# Fitting a nanobody to an RNA 2',3'-cyclic phosphodiesterase

How do you bind a surface where arginines and glutamates sit among aromatic and aliphatic side chains? Covering the greasy parts can pay, but pulling water away from their charged neighbors has a cost. That was the problem posed by this site on an RNA 2',3'-cyclic phosphodiesterase from Chloroflexota.

The target sequence: MNLRLFIAVELPEEWLAALARVQEALRVAGLDALRWTRPEGIHLTLKFLGEVPEERLAEVVQAMTRAAARARPFTLRLGQLGAFGGPQRPRVLWAGVEGELEALTRLWRALEAEVRPLGFPPERDTLAPHLTLARVPEPAQREVAGRLANVLPRVALPELPPLDVAAIALMRSLLSPGGARYQRLAVAPLARNSS

The starting nanobody: EVQLVESGGGLVQPGGSLRLSCVGSGRDIGYYPMGWYRQAPGQEPEFLARIYIDGRTEYADSVKGRFTISRDLAKSTVYLQMDYLKPEDTAVYYCNAPIPGEPDAAWGQGTQVTVSS

Folding the sequences together gives this model.
């Protein structure tokens, strides 16, 4: 049996609740034809692994754990809203992250180094960190493109405490027409400060 | 992005057969591990079958031996042949294409299959 796997930073409940309110504000402001990410499933993806045989799960967990052990905890802040796909054909609507981005990049590179020998080569040279809020169905892209420049600046971003990144998680994606559901399979803490 | 449209659903008696089609456009479906799922009212979506890029197939135990996934790459179409249908097979049937590099998938609108006695 193959599992659809990815590795991510999970968000605390206060962040998830605030991002759900951002999604609702975007919907009310005129972006109502989107496929919205389930609020409880919003996350910061570090590595998508794809379809992985279940018997390989333990080696993936060990690689993730070794990568996490080479990084120290750091903090991020909620950044601005944006979209991928360009101004004419938006495909993904997201919230950005700011803060200790060099630490995030180092964690990502450590993870890439550990999973590469397992047959998961890097698909890109840099991390583009983001929190996916919605996907734009192709029939709606033209209408959404006409509204984004007006809507995005009008949605106020919530004030949030810093996001403490102290662990990464191996996640299983359970595909659903109403939006993917995610199951946490394993958690790998980052290295503690030495004592 | 690949766009998917299912067809071929309908009403069938127990023991009957149907063939569902899933036509892809926008991108070549041959580059995706295509899947079939179903969802009955009030239930979670159920994985049924997948055809991988190399042509290997995978089936859920609940449908193995009764359902067959296949594809015609020239027509950009994936099929689900359903034999020996039971009332429990009544559901909306969806095809999907996992989005490369992301945990989600592209989906069609679904096609209704009703098996009534």
């Amino acid at each position: 049996m193959n599992l659809r796997l990815f590795i991510a930073v999970e968000l605390p409940e206060e962040w998830l609740a605030a991002l759900a309110r951002v999604q609702e504000a975007l919907r009310v402001a005129g972006l109502d034809a989107l496929r919205w990410t389930r609020p409880e499933g919003i996350h910061l993806t570090l590595k998508f692994l794809g379809e992985v045989p279940e018997e390989r799960l333990a080696e993936v967990v060990q690689a993730m754990t070794r990568a996490a052990a080479r990084a120290r905890p750091f903090t991020l802040r909620l950044g601005q809203l944006g979209a991928f796909g360009g101004p004419q054909r938006p495909r993904v609507l997201w919230a950005g992250v700011e803060g200790e981005l060099e630490a995030l990049t180092r964690l990502w590179r450590a993870l890439e180094a550990e999973v590469r020998p397992l047959g998961f080569p890097p698909e890109r040279d840099t991390l583009a960190p983001h929190l996916t809020l919605a996907r734009v169905p192709e029939p709606a892209q033209r209408e959404v493109a006409g509204r984004l420049a007006n809507v995005l600046p009008r949605v106020a971003l919530p004030e949030l405490p810093p996001l403490d990144v102290a662990a990464i998680a191996l996640m299983r994606s359970l595909l659903s027409p109403g939006g993917a559901r995610y199951q946490r399979l394993a958690v790998a803490p980052l290295a503690r400060n030495s004592s | 992005e690949v766009q998917l449209v299912e067809s071929g659903g309908g009403l069938v008696q127990p023991g009957g057969s149907l063939r569902l089609s899933c036509v892809g456009s926008g991108r070549d479906i041959g580059y995706y591990p295509m899947g079939w799922y179903r969802q009955a009212p009030g239930q979670e979506p159920e994985f049924l079958a997948r055809i991988y890029i190399d042509g290997r197939t995978e089936y859920a135990d609940s449908v193995k031996g009764r359902f067959t996934i296949s594809r015609d790459l020239a027509k950009s179409t994936v099929y689900l042949q359903m034999d020996y249908l039971k009332p429990e097979d009544t559901a909306v049937y969806y095809c999907n294409a996992p989005i490369p590099g992301e945990p989600d998938a592209a989906w069609g609108q679904g096609t209704q299959v009703t098996v009534s006695s």

Every structure and binding effect you will meet here was computed, and none was measured. Numbering runs sequentially along each chain, without an antibody scheme. Each design was compared with the best so far, which I call the working design.

## CDR3 against Arg4 and Arg135

We begin with P98K, in the binder's CDR3, where Pro98 rested against the target's Arg4. The mutation was predicted to diminish binding sharply. No reliable bound structure emerged, so I can only infer that a positive charge was unwelcome beside that arginine.

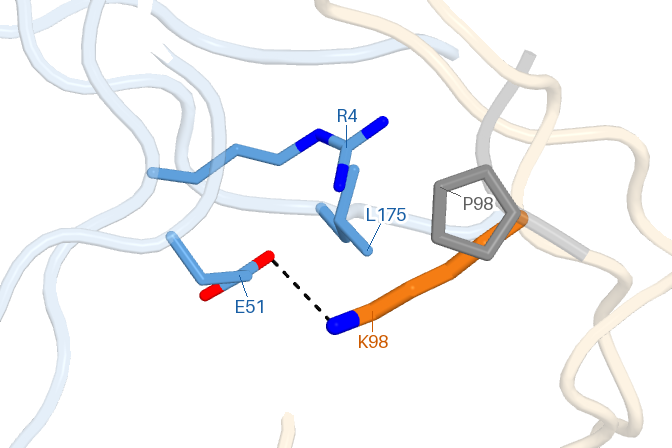
P98K near the target's Arg4, Glu51 and Leu175, with the old side chain gray, the new one orange and target residues blue. Only one of the repeated predictions is pictured each time, with dashes for its possible hydrogen bonds; the discussion ignores those that don't recur across predictions.

P98E replaced the same proline, the one against Arg4, with an acid. This design outperformed the start by a wide margin in silico and became the working design. Glu98 kept the packing and added a salt bridge to Arg4, which apparently outweighed the nearby negative charge of the target's Glu51.

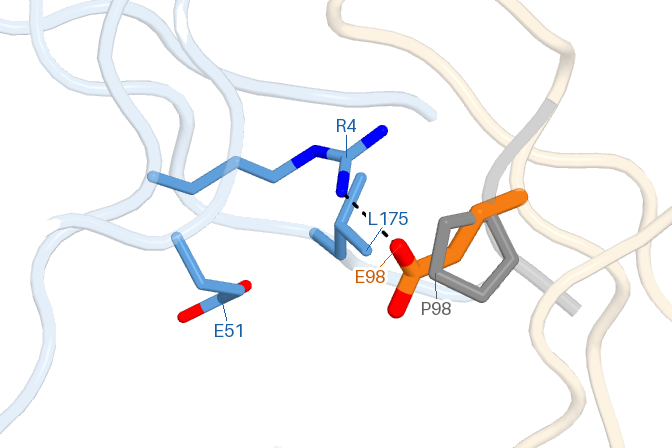
P98E near the target's Arg4, Glu51 and Leu175.

Next came D104L. The binder's Asp104 only grazed the target's Arg4, Leu175, Ala180 and Tyr182. Leucine was expected to hurt badly. It lay against the target's Arg135, while the binder's Pro103 lost its backbone hydrogen bond to Arg4. Perhaps the aspartate mattered more for loop shape than for direct contact.

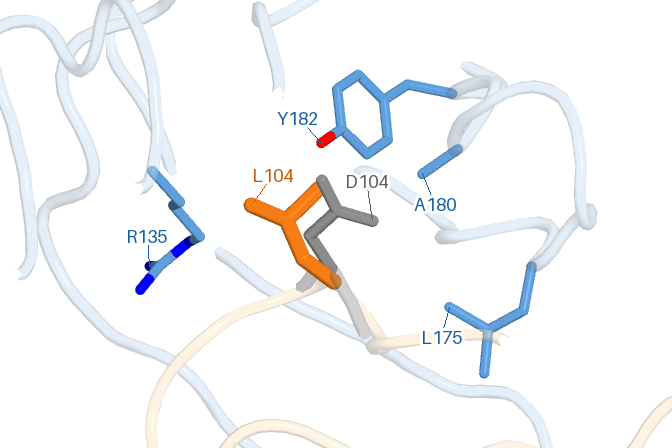
D104L among the target's Arg135, Leu175, Ala180 and Tyr182.

E102I removed a glutamate that packed and formed a salt bridge with the target's Arg135, while its backbone hydrogen-bonded to Arg4. Predicted binding fell steeply. Ile102 kept only the backbone bond, and neighboring Pro103 lost its own to Arg4. The binder's Glu1 paired with Arg135, but seemed a poor substitute.

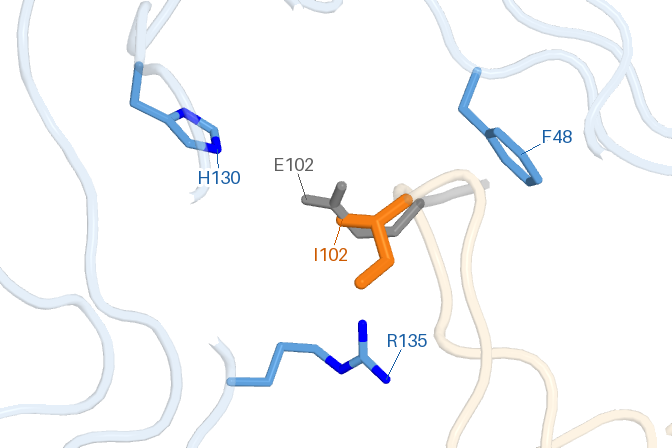
E102I near the target's Phe48, His130 and Arg135.

With G101M, a side chain appeared where glycine had just brushed the target's Phe48 and Glu123. The design underperformed in silico. Met101 did reach Glu123, but a greasy contact with an acid probably offered little in exchange for glycine's backbone freedom.

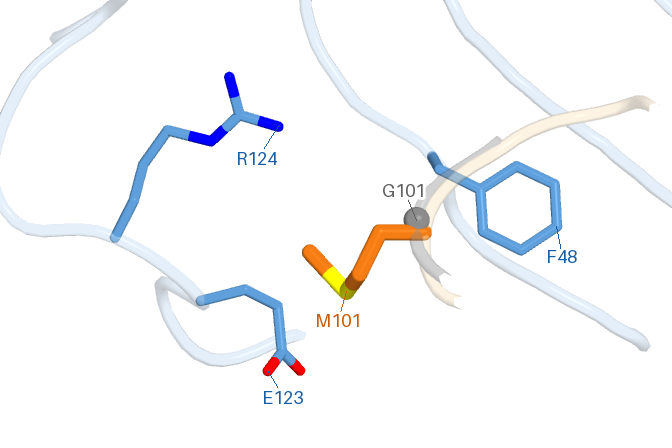
G101M near the target's Phe48, Glu123 and Arg124.

E102D shortened the binder's acid that bridged to Arg135 and bonded through its backbone to Arg4. This was expected to hurt. Both polar interactions survived, but neither residue 102 nor the binder's Ile99 still packed against Arg135, suggesting that reach mattered along with charge.

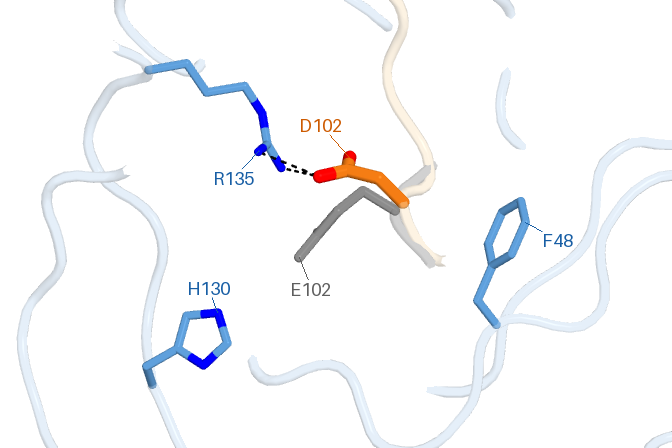
E102D near the target's Phe48, His130 and Arg135.

Then came I99Y, at the isoleucine lying against the target's Arg135. It was predicted to boost binding, and the working design now carried both Glu98 and Tyr99. Tyrosine preserved the packing and added a hydrogen bond to the target's Arg35, while the binder's Glu1 switched its salt bridge from Arg35 to Arg135. A flat ring with a polar tip plausibly suited both arginines.

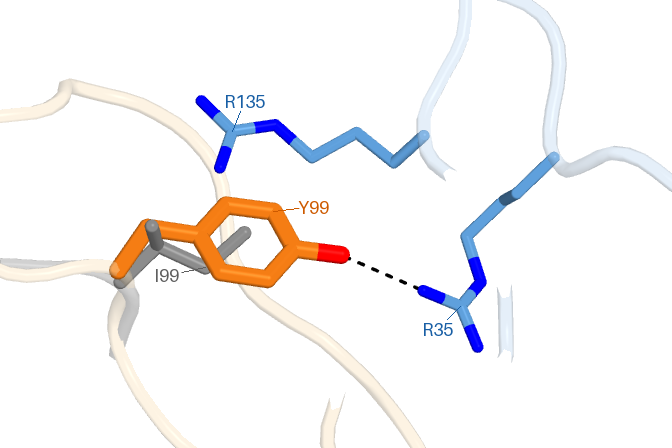
I99Y beside the target's Arg35 and Arg135.

E98Q took the charge off the glutamate that paired with Arg4 and sat near Glu51. In silico, it underperformed severely. Gln98 still hydrogen-bonded to Arg4 and packed against both it and the target's Leu175, though the binder's Glu1 lost its backbone bonds to Val136 and Glu138. With the shape so similar, negative charge was probably what distinguished glutamate here.

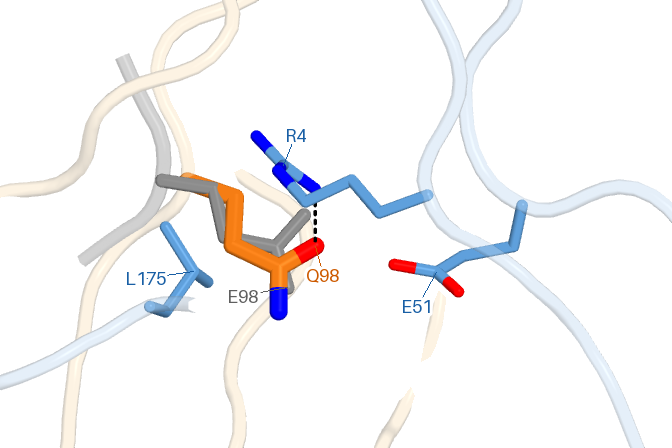
E98Q near the target's Arg4, Glu51 and Leu175.

## Around the rim

A105F enlarged the CDR3 alanine that sat against the target's Leu175. It was expected to hurt greatly. The complex could not be modelled with confidence, leaving no contacts to read, but the ring may simply have been too large.

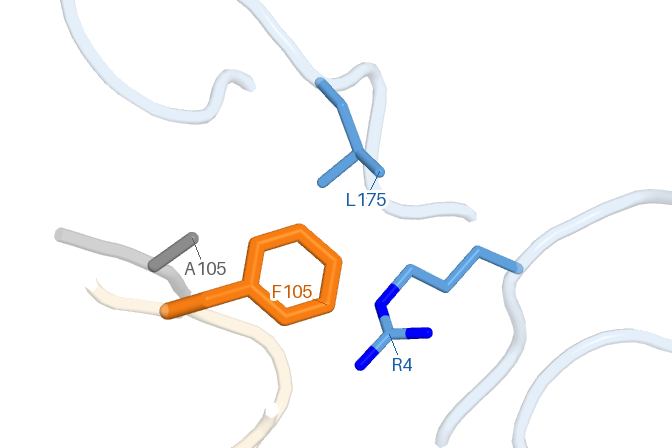
A105F near the target's Arg4 and Leu175.

G101R revisited the glycine that skimmed Phe48 and Glu123. Arginine was predicted to diminish binding. It lay against Glu123 without forming a salt bridge. As with methionine, a long side chain apparently earned too little to justify giving up glycine.

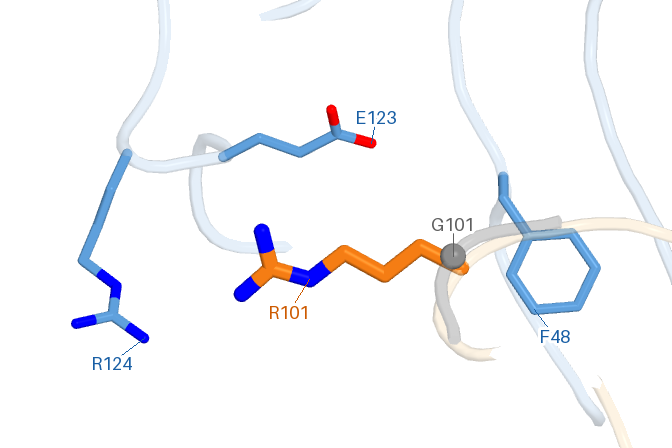
G101R near the target's Phe48, Glu123 and Arg124.

Over in CDR1, G26A added a methyl group to a glycine whose backbone hydrogen-bonded to the target's Arg89. This design underperformed in silico. Ala26 held no lasting contact, although the binder's Ser25 gained a hydrogen bond to the target's Glu138. The loop may have needed glycine's flexibility to reach Arg89.

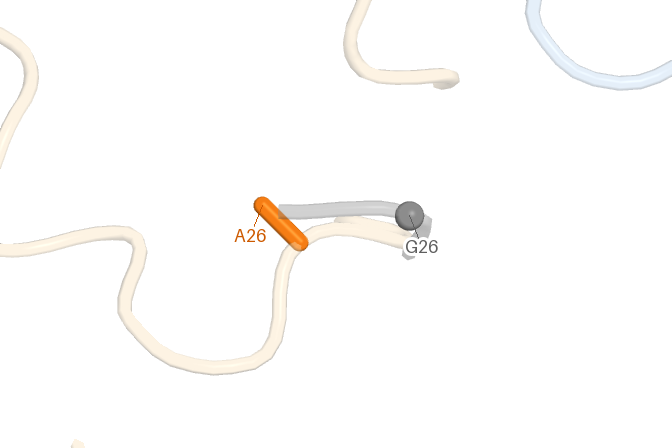
G26A, with the old binder laid onto the new pose and no target residue close enough to draw.

## The Arg35 and Arg135 pair

E102L again replaced the glutamate linked to Arg135 by charge and to Arg4 by backbone. Leucine was predicted to diminish binding heavily. The backbone bond remained, but the salt bridge went, as did the hydrogen bond from the binder's Tyr99 to Arg35. Both hydrophobic replacements had cost more than aspartate, which pointed to charge as the main requirement.

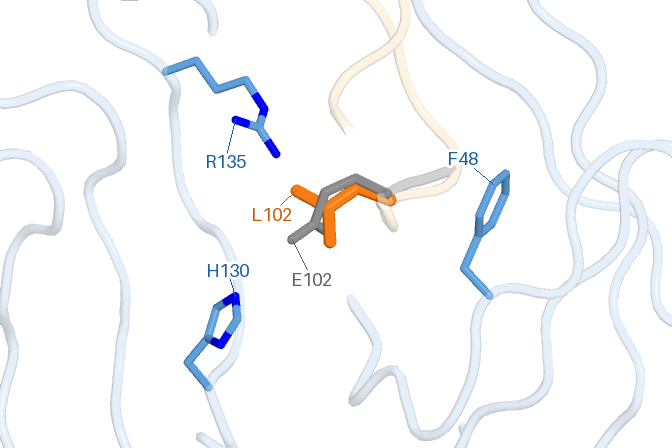
E102L near the target's Phe48, His130 and Arg135.

Y99L exchanged the tyrosine that hydrogen-bonded to Arg35 and leaned on Arg135. The design fell far behind in silico. Leu99 still touched Arg135 but could offer Arg35 no side-chain hydrogen bond, and the binder's Glu1 swung back to Arg35. Packing alone seemed insufficient.

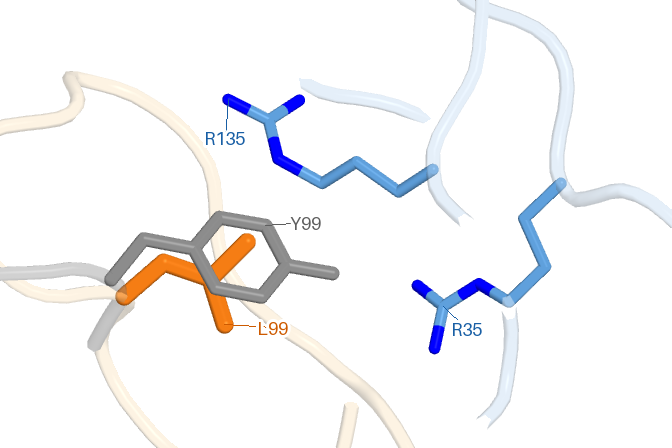
Y99L beside the target's Arg35 and Arg135.

Y99M put a more flexible chain in place of that same tyrosine spanning the two arginines. It was expected to hurt considerably. Met99 packed on Arg135, but the Arg35 bond and Glu1's bridge to Arg135 disappeared. No aliphatic residue tried had matched tyrosine, though ring and hydroxyl were never tested separately.

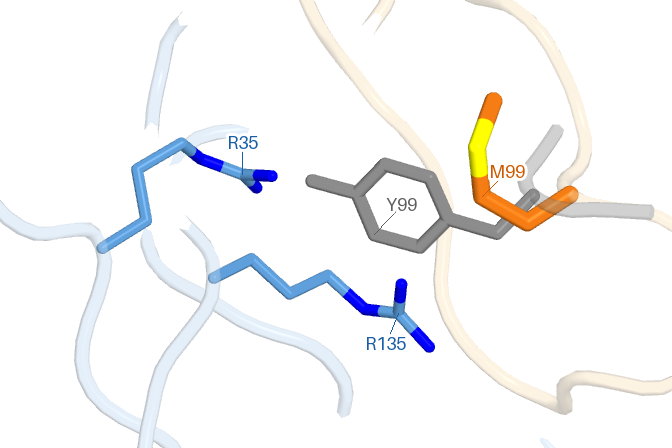
Y99M beside the target's Arg35 and Arg135.

## The aromatic pocket

The binder's Pro103 nestled against the target's Phe6, Phe48 and Tyr182, with backbone hydrogen bonds to Arg4 and Ser173. P103E put an acid there, and predicted binding dropped sharply. Glu103 kept those contacts and even hydrogen-bonded to the target's His43 and Thr45, while the binder's Glu1 lost its hold on Arg135, Val136 and Glu138. Burying a charge and losing proline's rigidity may both have been costly.

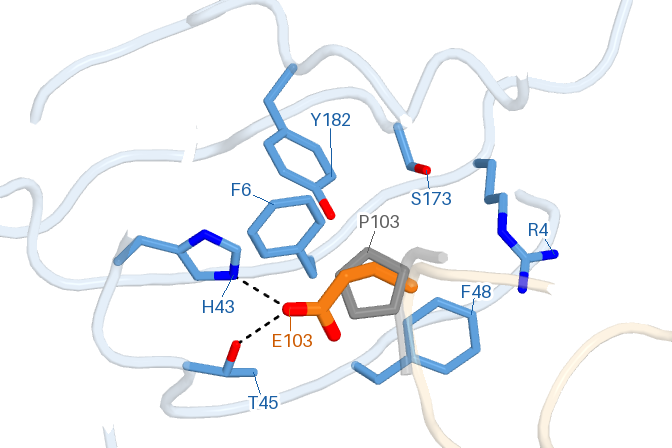
P103E among the target's Arg4, Phe6, His43, Thr45, Phe48, Ser173 and Tyr182.

P103V swapped the proline in that aromatic pocket for another small hydrophobe. The design underperformed badly in silico. Val103 retained the aromatic packing and the Ser173 bond but lost the Arg4 bond, and Glu1 again let go. Since a nonpolar replacement also suffered, proline's constrained backbone probably helped position the binder.

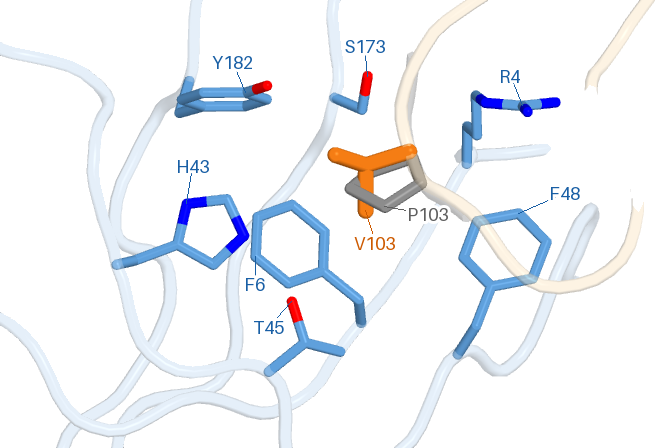
P103V among the target's Arg4, Phe6, Phe48, Ser173 and Tyr182.

## CDR2 and Glu51

R50H changed a binder arginine that packed and formed a salt bridge with the target's Glu51, despite lying near Arg4. Histidine was expected to hurt substantially. It made no persistent target contact, and Pro103 lost its backbone bond to Arg4. Shorter and mostly neutral, it presumably could not balance Glu51, which also had the binder's Glu58 and Glu98 nearby.

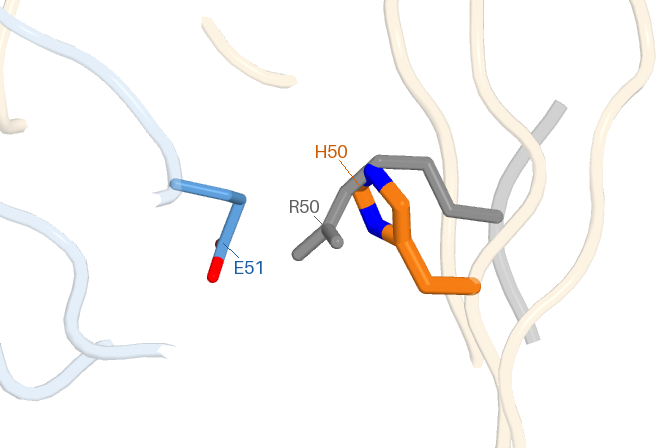
R50H near the target's Glu51.

## What this target wants

The best design overall was P98E+I99Y, which far outperformed the start in silico and had a confidently predicted interface.

Its sequence: EVQLVESGGGLVQPGGSLRLSCVGSGRDIGYYPMGWYRQAPGQEPEFLARIYIDGRTEYADSVKGRFTISRDLAKSTVYLQMDYLKPEDTAVYYCNAEYPGEPDAAWGQGTQVTVSS

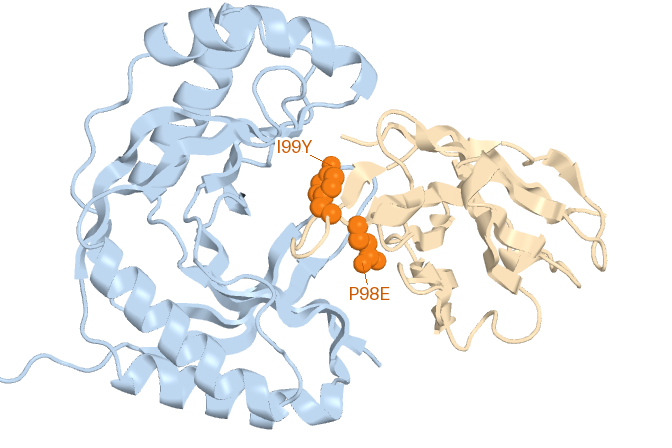
The whole final complex, with the target pale blue, the binder pale orange and the side chains that differ from the start as orange spheres.

So what should you take home? The predictions favored matching the target's charges: binder glutamates at 98 for Arg4 and at 102 for Arg135, and arginine at 50 for Glu51. They favored tyrosine at 99, spanning Arg35 and Arg135, and proline at 103 in the aromatic pocket. The binder's framework residues Tyr37, Pro45, Tyr94 and Trp107 covered the target's stretch from Leu175 to Pro177, though their importance went untested.

The same predictions argued for keeping glycine at binder positions 26 and 101, aspartate at 104 and alanine at 105. Above all, they warned against neutralizing the paired charges, placing a positive charge at 98, burying an acid at 103, or adding bulk beside the target's Leu175.